The target was the bifunctional protein FolD 1 of Lactobacillus johnsonii, an enzyme of folate metabolism.

Target sequence: MTNIINGRQIAKQLNQETKTRVDKLKEEGIIPGIVVILVGDDPASVIYTRNKQKNAEKLGMKSILRKFPKDVSQAEVLQAIHHYNDDPTIHAILIQLPLPKHLNQTELIEAIAPEKDVDGFNSKNVGKLYNNEEGHYPVSCTSRGIMTLLHTYLDKIEGLNVTIVGRSILVSRPLQSLLINENATVTMVSLHTDNIDYYTKHADILVVAAGKPNLIKKDQVKPGATVIDVGINRMANHYLVGDVDFDDVKEVAKNITPVPGGVGPMTIATLMQQTVDLAEWNK

Starting design, an 86-residue minibinder: MRKLTPEERKSAADWADALGGFLVWFAEPDDFDREEAEDVERLLAALQQISEDPDATDEERERAAALLHRLRSSPQLARILREHLG

The site on the target comprised a helical face running from P43 to K58, a largely nonpolar patch around I232, L240, P260 and I268, and the neighbouring R8, R234 and H238. All structures and outcomes were computational predictions, not measurements. Each variant carried mutations in the binder and was compared with the baseline, the best design up to that point.

## Variant 1

A18->M with A66->L signalled a large predicted loss of affinity. A18, in the first helix, had rested against target P43 and A44, while A66 had only grazed target H238. The variant could not be placed reliably, so crowding at position 18 remained an inference.

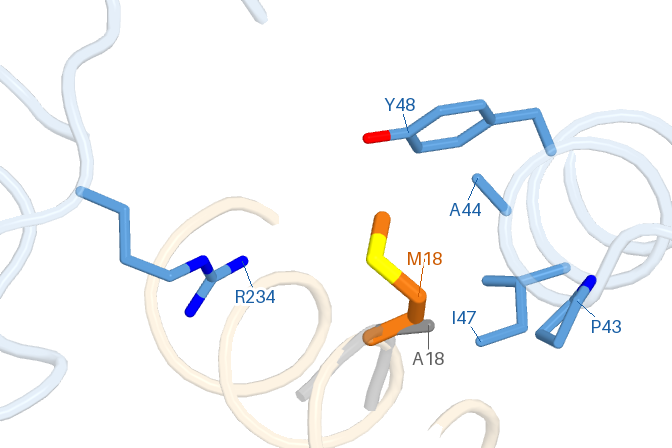
A18->M near target P43 and A44, with the old side chain gray, the new one orange and target residues blue. Dashes in these pictures mark polar contacts in a single prediction; only those that persist from model to model count as bonds in the text.

## Variant 2

The combination of D17->E, V24->A and W25->A was computed to be roughly affinity-neutral. Glutamate preserved the salt bridge to target R234. A24 retained target L240 but lost P260, and A25 gave up packing against target G231, I232 and G264. The contacts did not explain why these losses were tolerated.

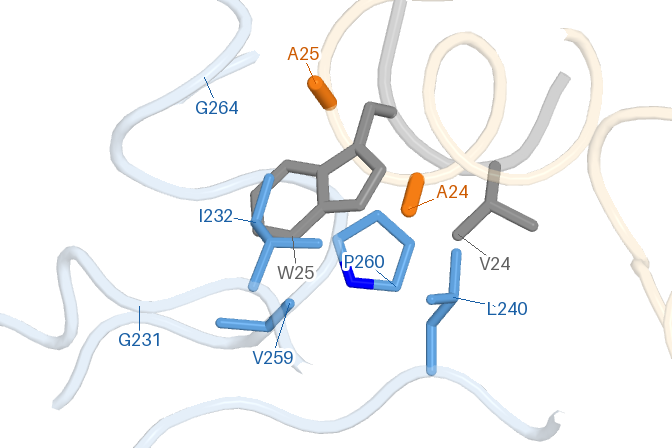
W25->A and V24->A beside target I232, L240, P260 and G264.

## Variant 3

With V24->L and W25->I, predicted recognition of the target about equalled the baseline's. Leucine still lay against target L240 and P260 and added a backbone hydrogen bond to target R8, while isoleucine kept only target G264. Tryptophan again appeared dispensable in this background.

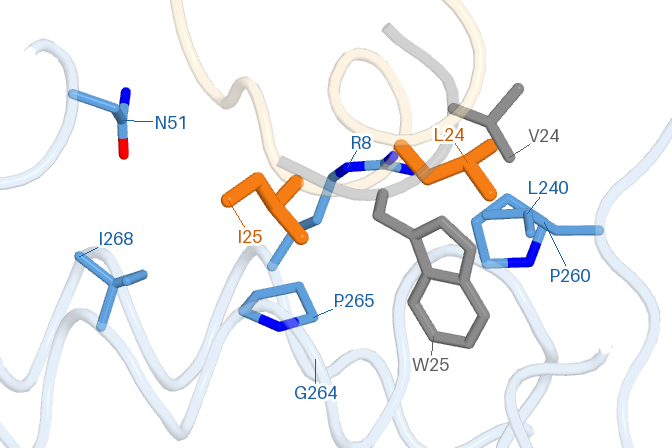
W25->I and V24->L near target R8, L240, P260 and G264.

## Variant 4

Carrying D14->I, D17->Y and W25->Q, the binder was expected to attach less firmly. I14 settled against target P43, but Y17 met target R234 without the former salt bridge. Q25 hydrogen-bonded to target Y48 and, of the tryptophan's partners, kept only I232. Either the lost charge pair or an amide in nonpolar surroundings could have been responsible.

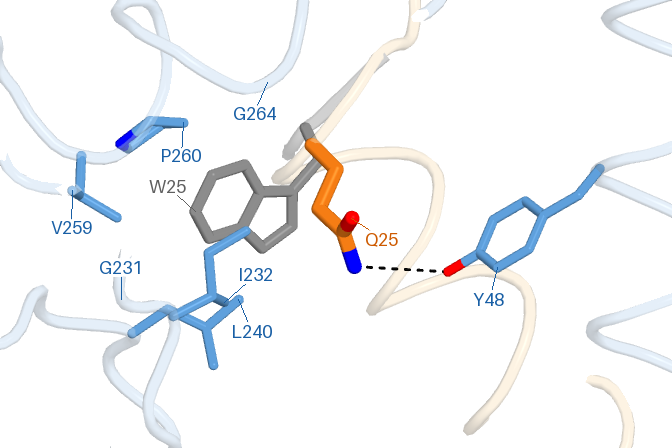
W25->Q among target Y48, G231, I232 and G264.

## Variant 5

For D14->Y, E36->D and R63->L, modelled binding moved downward. Y14 leaned on target P43, and D36 preserved the salt bridges to target R50 and K54. In the third helix, L63 lost the arginine's contact with target H238, a possible cause that was not isolated.

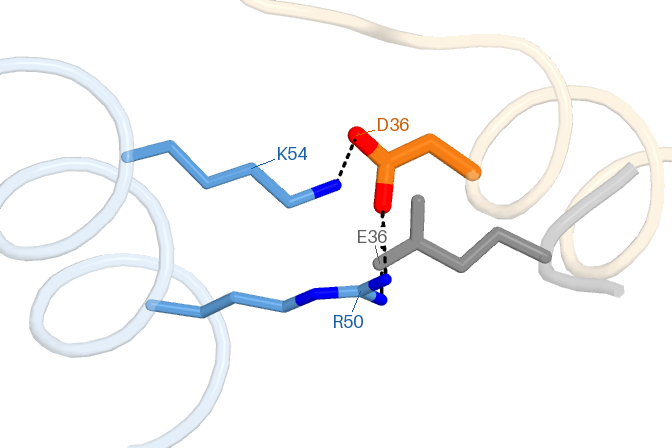
E36->D facing target R50 and K54.

## Variant 6

G20->Q with Q76->D improved predicted binding. Glycine had scarcely reached target L240, whereas glutamine packed against it and hydrogen-bonded to the backbone of target H238. In the fourth helix, previously unengaged position 76 formed a salt bridge with target R8. Both mutations supplied plausible gains, and both entered the baseline.

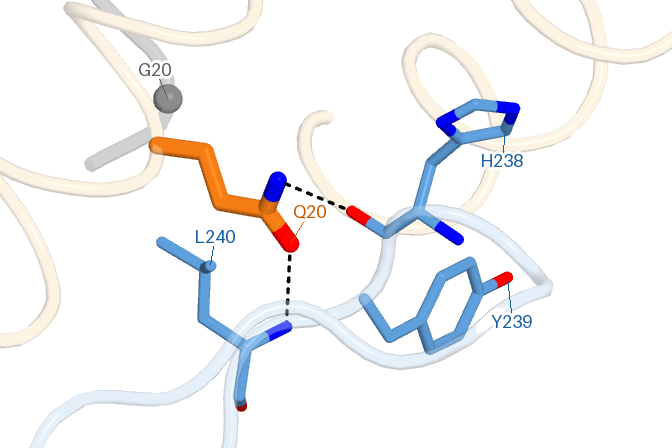
G20->Q beside target H238, Y239 and L240.

## Variant 7

D17->A, L23->F and R63->D pointed to a gain in predicted affinity and were carried forward. Position 17 exchanged its salt bridge with target R234 for a backbone hydrogen bond, and binder Q20 also bonded to that arginine, perhaps because alanine left room. D63 hydrogen-bonded to target H238, while F23, like leucine, only brushed the target.

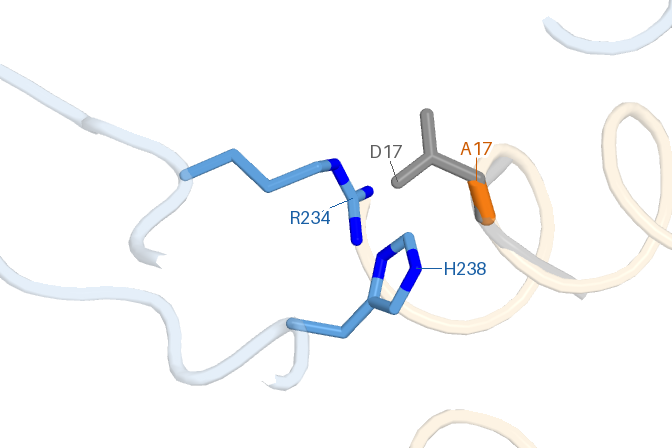
D17->A near target R234 and H238.

## Variant 8

Together, A18->R, G21->Y and A66->S were computed to be strongly affinity-reducing. No reliable complex emerged. In the baseline, A18 had adjoined target P43 and A44, G21 had skimmed target Y48, I232, R234 and L240, and A66 had met target N237. Bulky residues at 18 and 21 may have kept the first helix from seating.

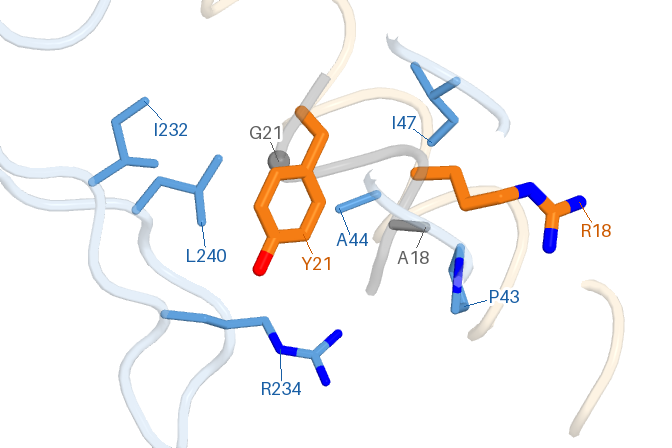
G21->Y and A18->R with target P43, A44, I232 and R234.

## Variant 9

With A17->D and F26->G, predicted recognition was poorer than in the baseline. Aspartate restored the salt bridge to target R234, but binder Q20 lost its hydrogen bond there. Glycine removed the loop's aromatic packing against target Y48 and I268. The two effects could not be separated.

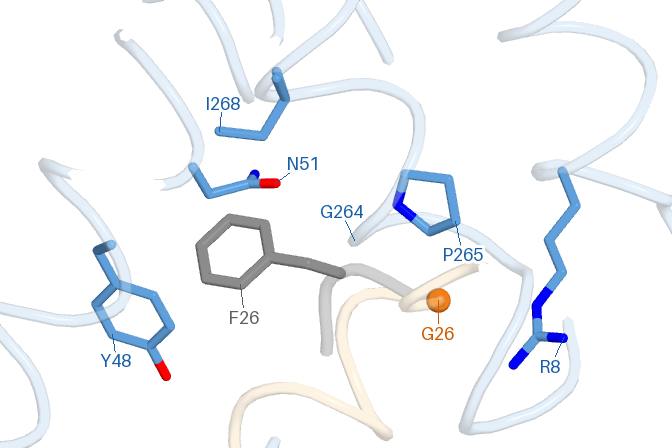
F26->G near target R8, Y48, P265 and I268.

## Variant 10

Carrying F23->L, V24->M and F26->G, the binder was expected to hold more firmly, and this became the baseline. L23 remained peripheral. Flexible, nonpolar M24 kept target I232 and L240 and extended to V259 and P260. G26 made a backbone hydrogen bond to target R8, while binder W25 took over target Y48 and I268 from the missing phenylalanine. Since F26->G also occurred in variant 9, its value may have depended on the accompanying residues.

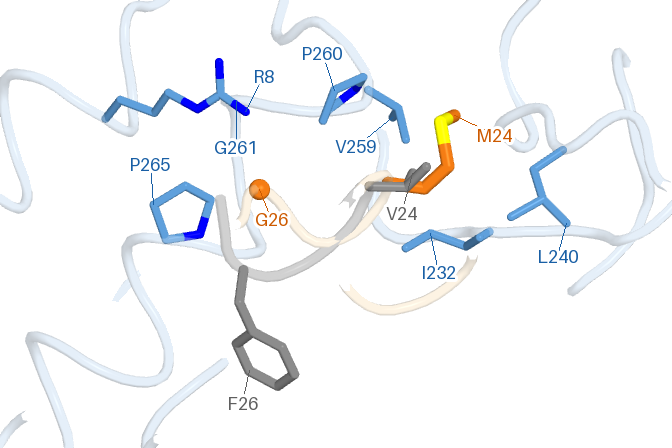
V24->M and F26->G with target R8, I232, L240, V259 and P260.

## Variant 11

For D31->H and R70->T, the predicted direction of binding was downward. Histidine hydrogen-bonded to target N51 but surrendered the salt bridge to target K58 and the backbone bond to K54. The shorter threonine retained target Y239 and lost N237 and H238. The new contacts apparently failed to compensate.

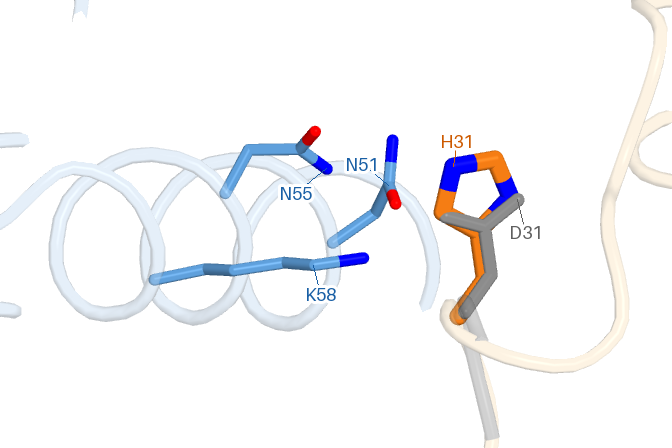
D31->H beside target N51, N55 and K58.

## Variant 12

F22->N, D33->Y and R70->S greatly worsened modelled binding. F22 had covered target I47, Y48 and N51, whereas asparagine reached only I47. Y33 forfeited a salt bridge to target R50, and S70 kept only target Y239. Lost nonpolar burial and lost polar pairing probably compounded each other.

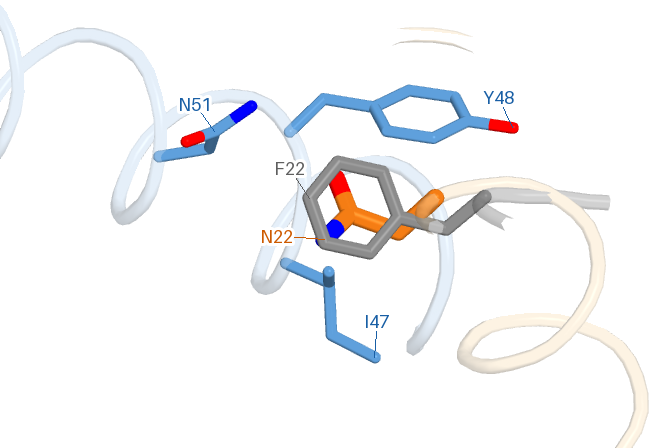
F22->N against target I47, Y48 and N51.

## Variant 13

Q20->Y with L67->Q indicated a loss of predicted affinity. Tyrosine still lay on target L240 but lacked glutamine's hydrogen bonds to target R234 and H238, and Q67 lost leucine's packing against that histidine. Both mutations thus withdrew contacts from the same part of the site.

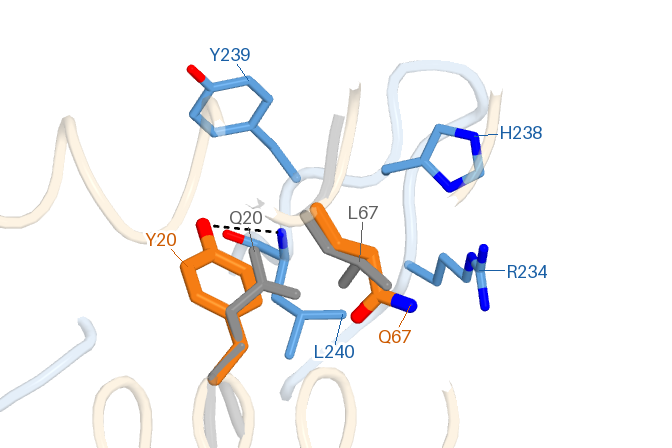
Q20->Y and L67->Q around target R234, H238 and L240.

## Variant 14

The pairing of A17->E and A27->Y was computed to reduce affinity. E17 kept the backbone bond to target R234 and added packing. Y27 lost alanine's backbone bond to target R8 and spread over target Y48, G264, P265 and I268. Binder W25 lost its contact with I268, suggesting that the two rings competed for one surface.

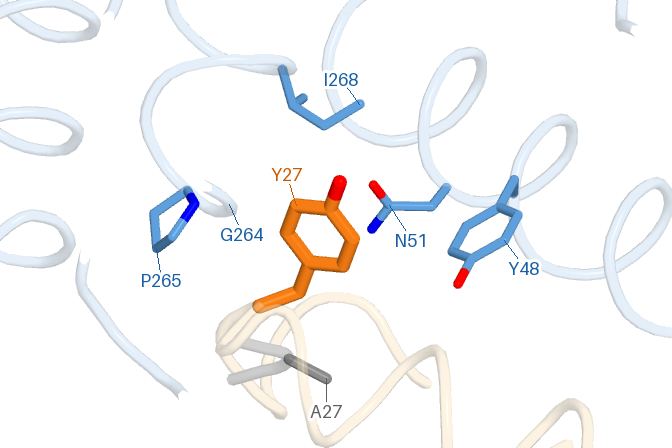
A27->Y among target Y48, G264, P265 and I268.

## Variant 15

With W25->L and L67->Q, predicted recognition fell below the baseline's. Leucine touched target Y48 and I232 but relinquished G264, T267 and I268. Q67 hardly reached target H238, and binder Q20 lost its hydrogen bonds. Tryptophan may have mattered more once F26 was gone, although L67->Q, shared with variant 13, could also have explained the decline.

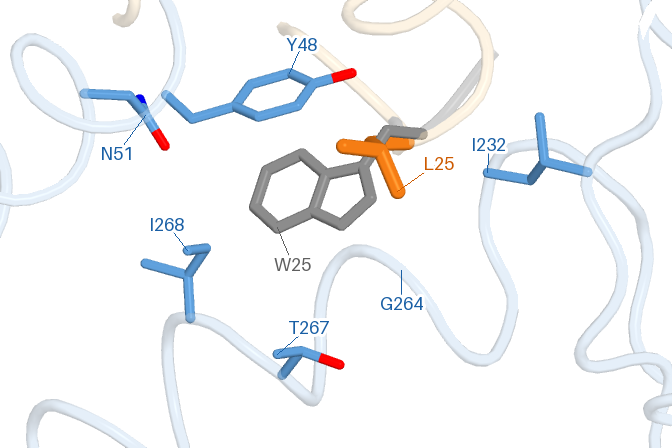
W25->L near target Y48, I232, T267 and I268.

## Variant 16

Carrying D14->S, D30->R and E36->D, the binder was expected to attach about as firmly, and the baseline was retained. S14 stayed marginal, and D36 maintained the bridges to target R50 and K54. R30 kept its backbone bond to target K58, but binder positions 28, 30 and 31 lost their salt bridges. These possibly solvent-exposed pairs seemed to contribute little.

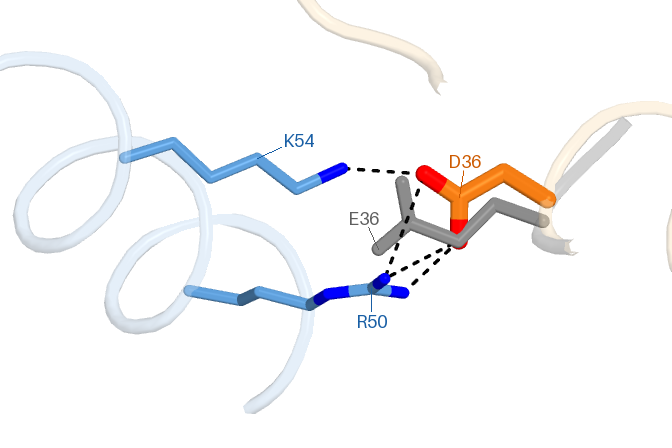
E36->D beside target R50 and K54.

## The preferred design

The best design was variant 10, predicted to bind far better than the start. It carried D17->A, G20->Q, V24->M, F26->G, R63->D and Q76->D, with position 23 returned to leucine.

Final sequence: MRKLTPEERKSAADWAAALQGFLMWGAEPDDFDREEAEDVERLLAALQQISEDPDATDEEREDAAALLHRLRSSPDLARILREHLG

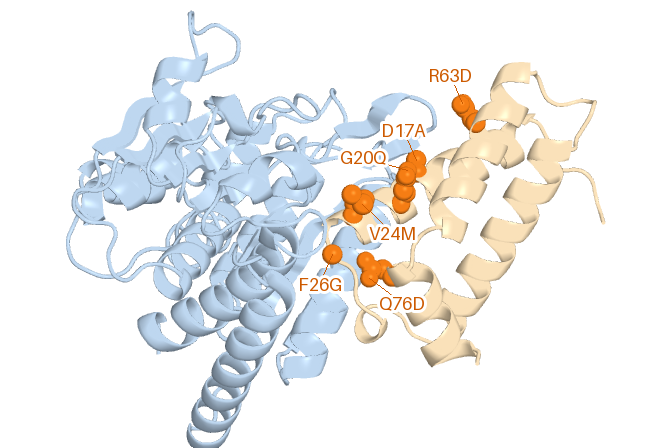
The final complex, with the target pale blue, the binder pale orange and side chains differing from the start as orange spheres.

The predictions favored a first helix with aromatic W15 and F22 against the target's helical face, and a long nonpolar M24 and broad W25 over the adjacent patch. Around target R234 and H238, they favored alanine at binder position 17, a hydrogen-bonding glutamine at 20, leucine at 67 and a long arginine at 70. Acidic binder residues at 33, 36 and 76 complemented target R50, K54 and R8, and small residues at 26 and 27 offered their backbone to that last arginine.

The predictions argued most strongly against bulk at binder positions 18 and 21 and against a small polar residue at 22. They also disfavored restoring an acid at 17, placing a ring at 27, making 67 polar or shortening 70. Because every variant combined mutations, these preferences for individual positions remained inferences.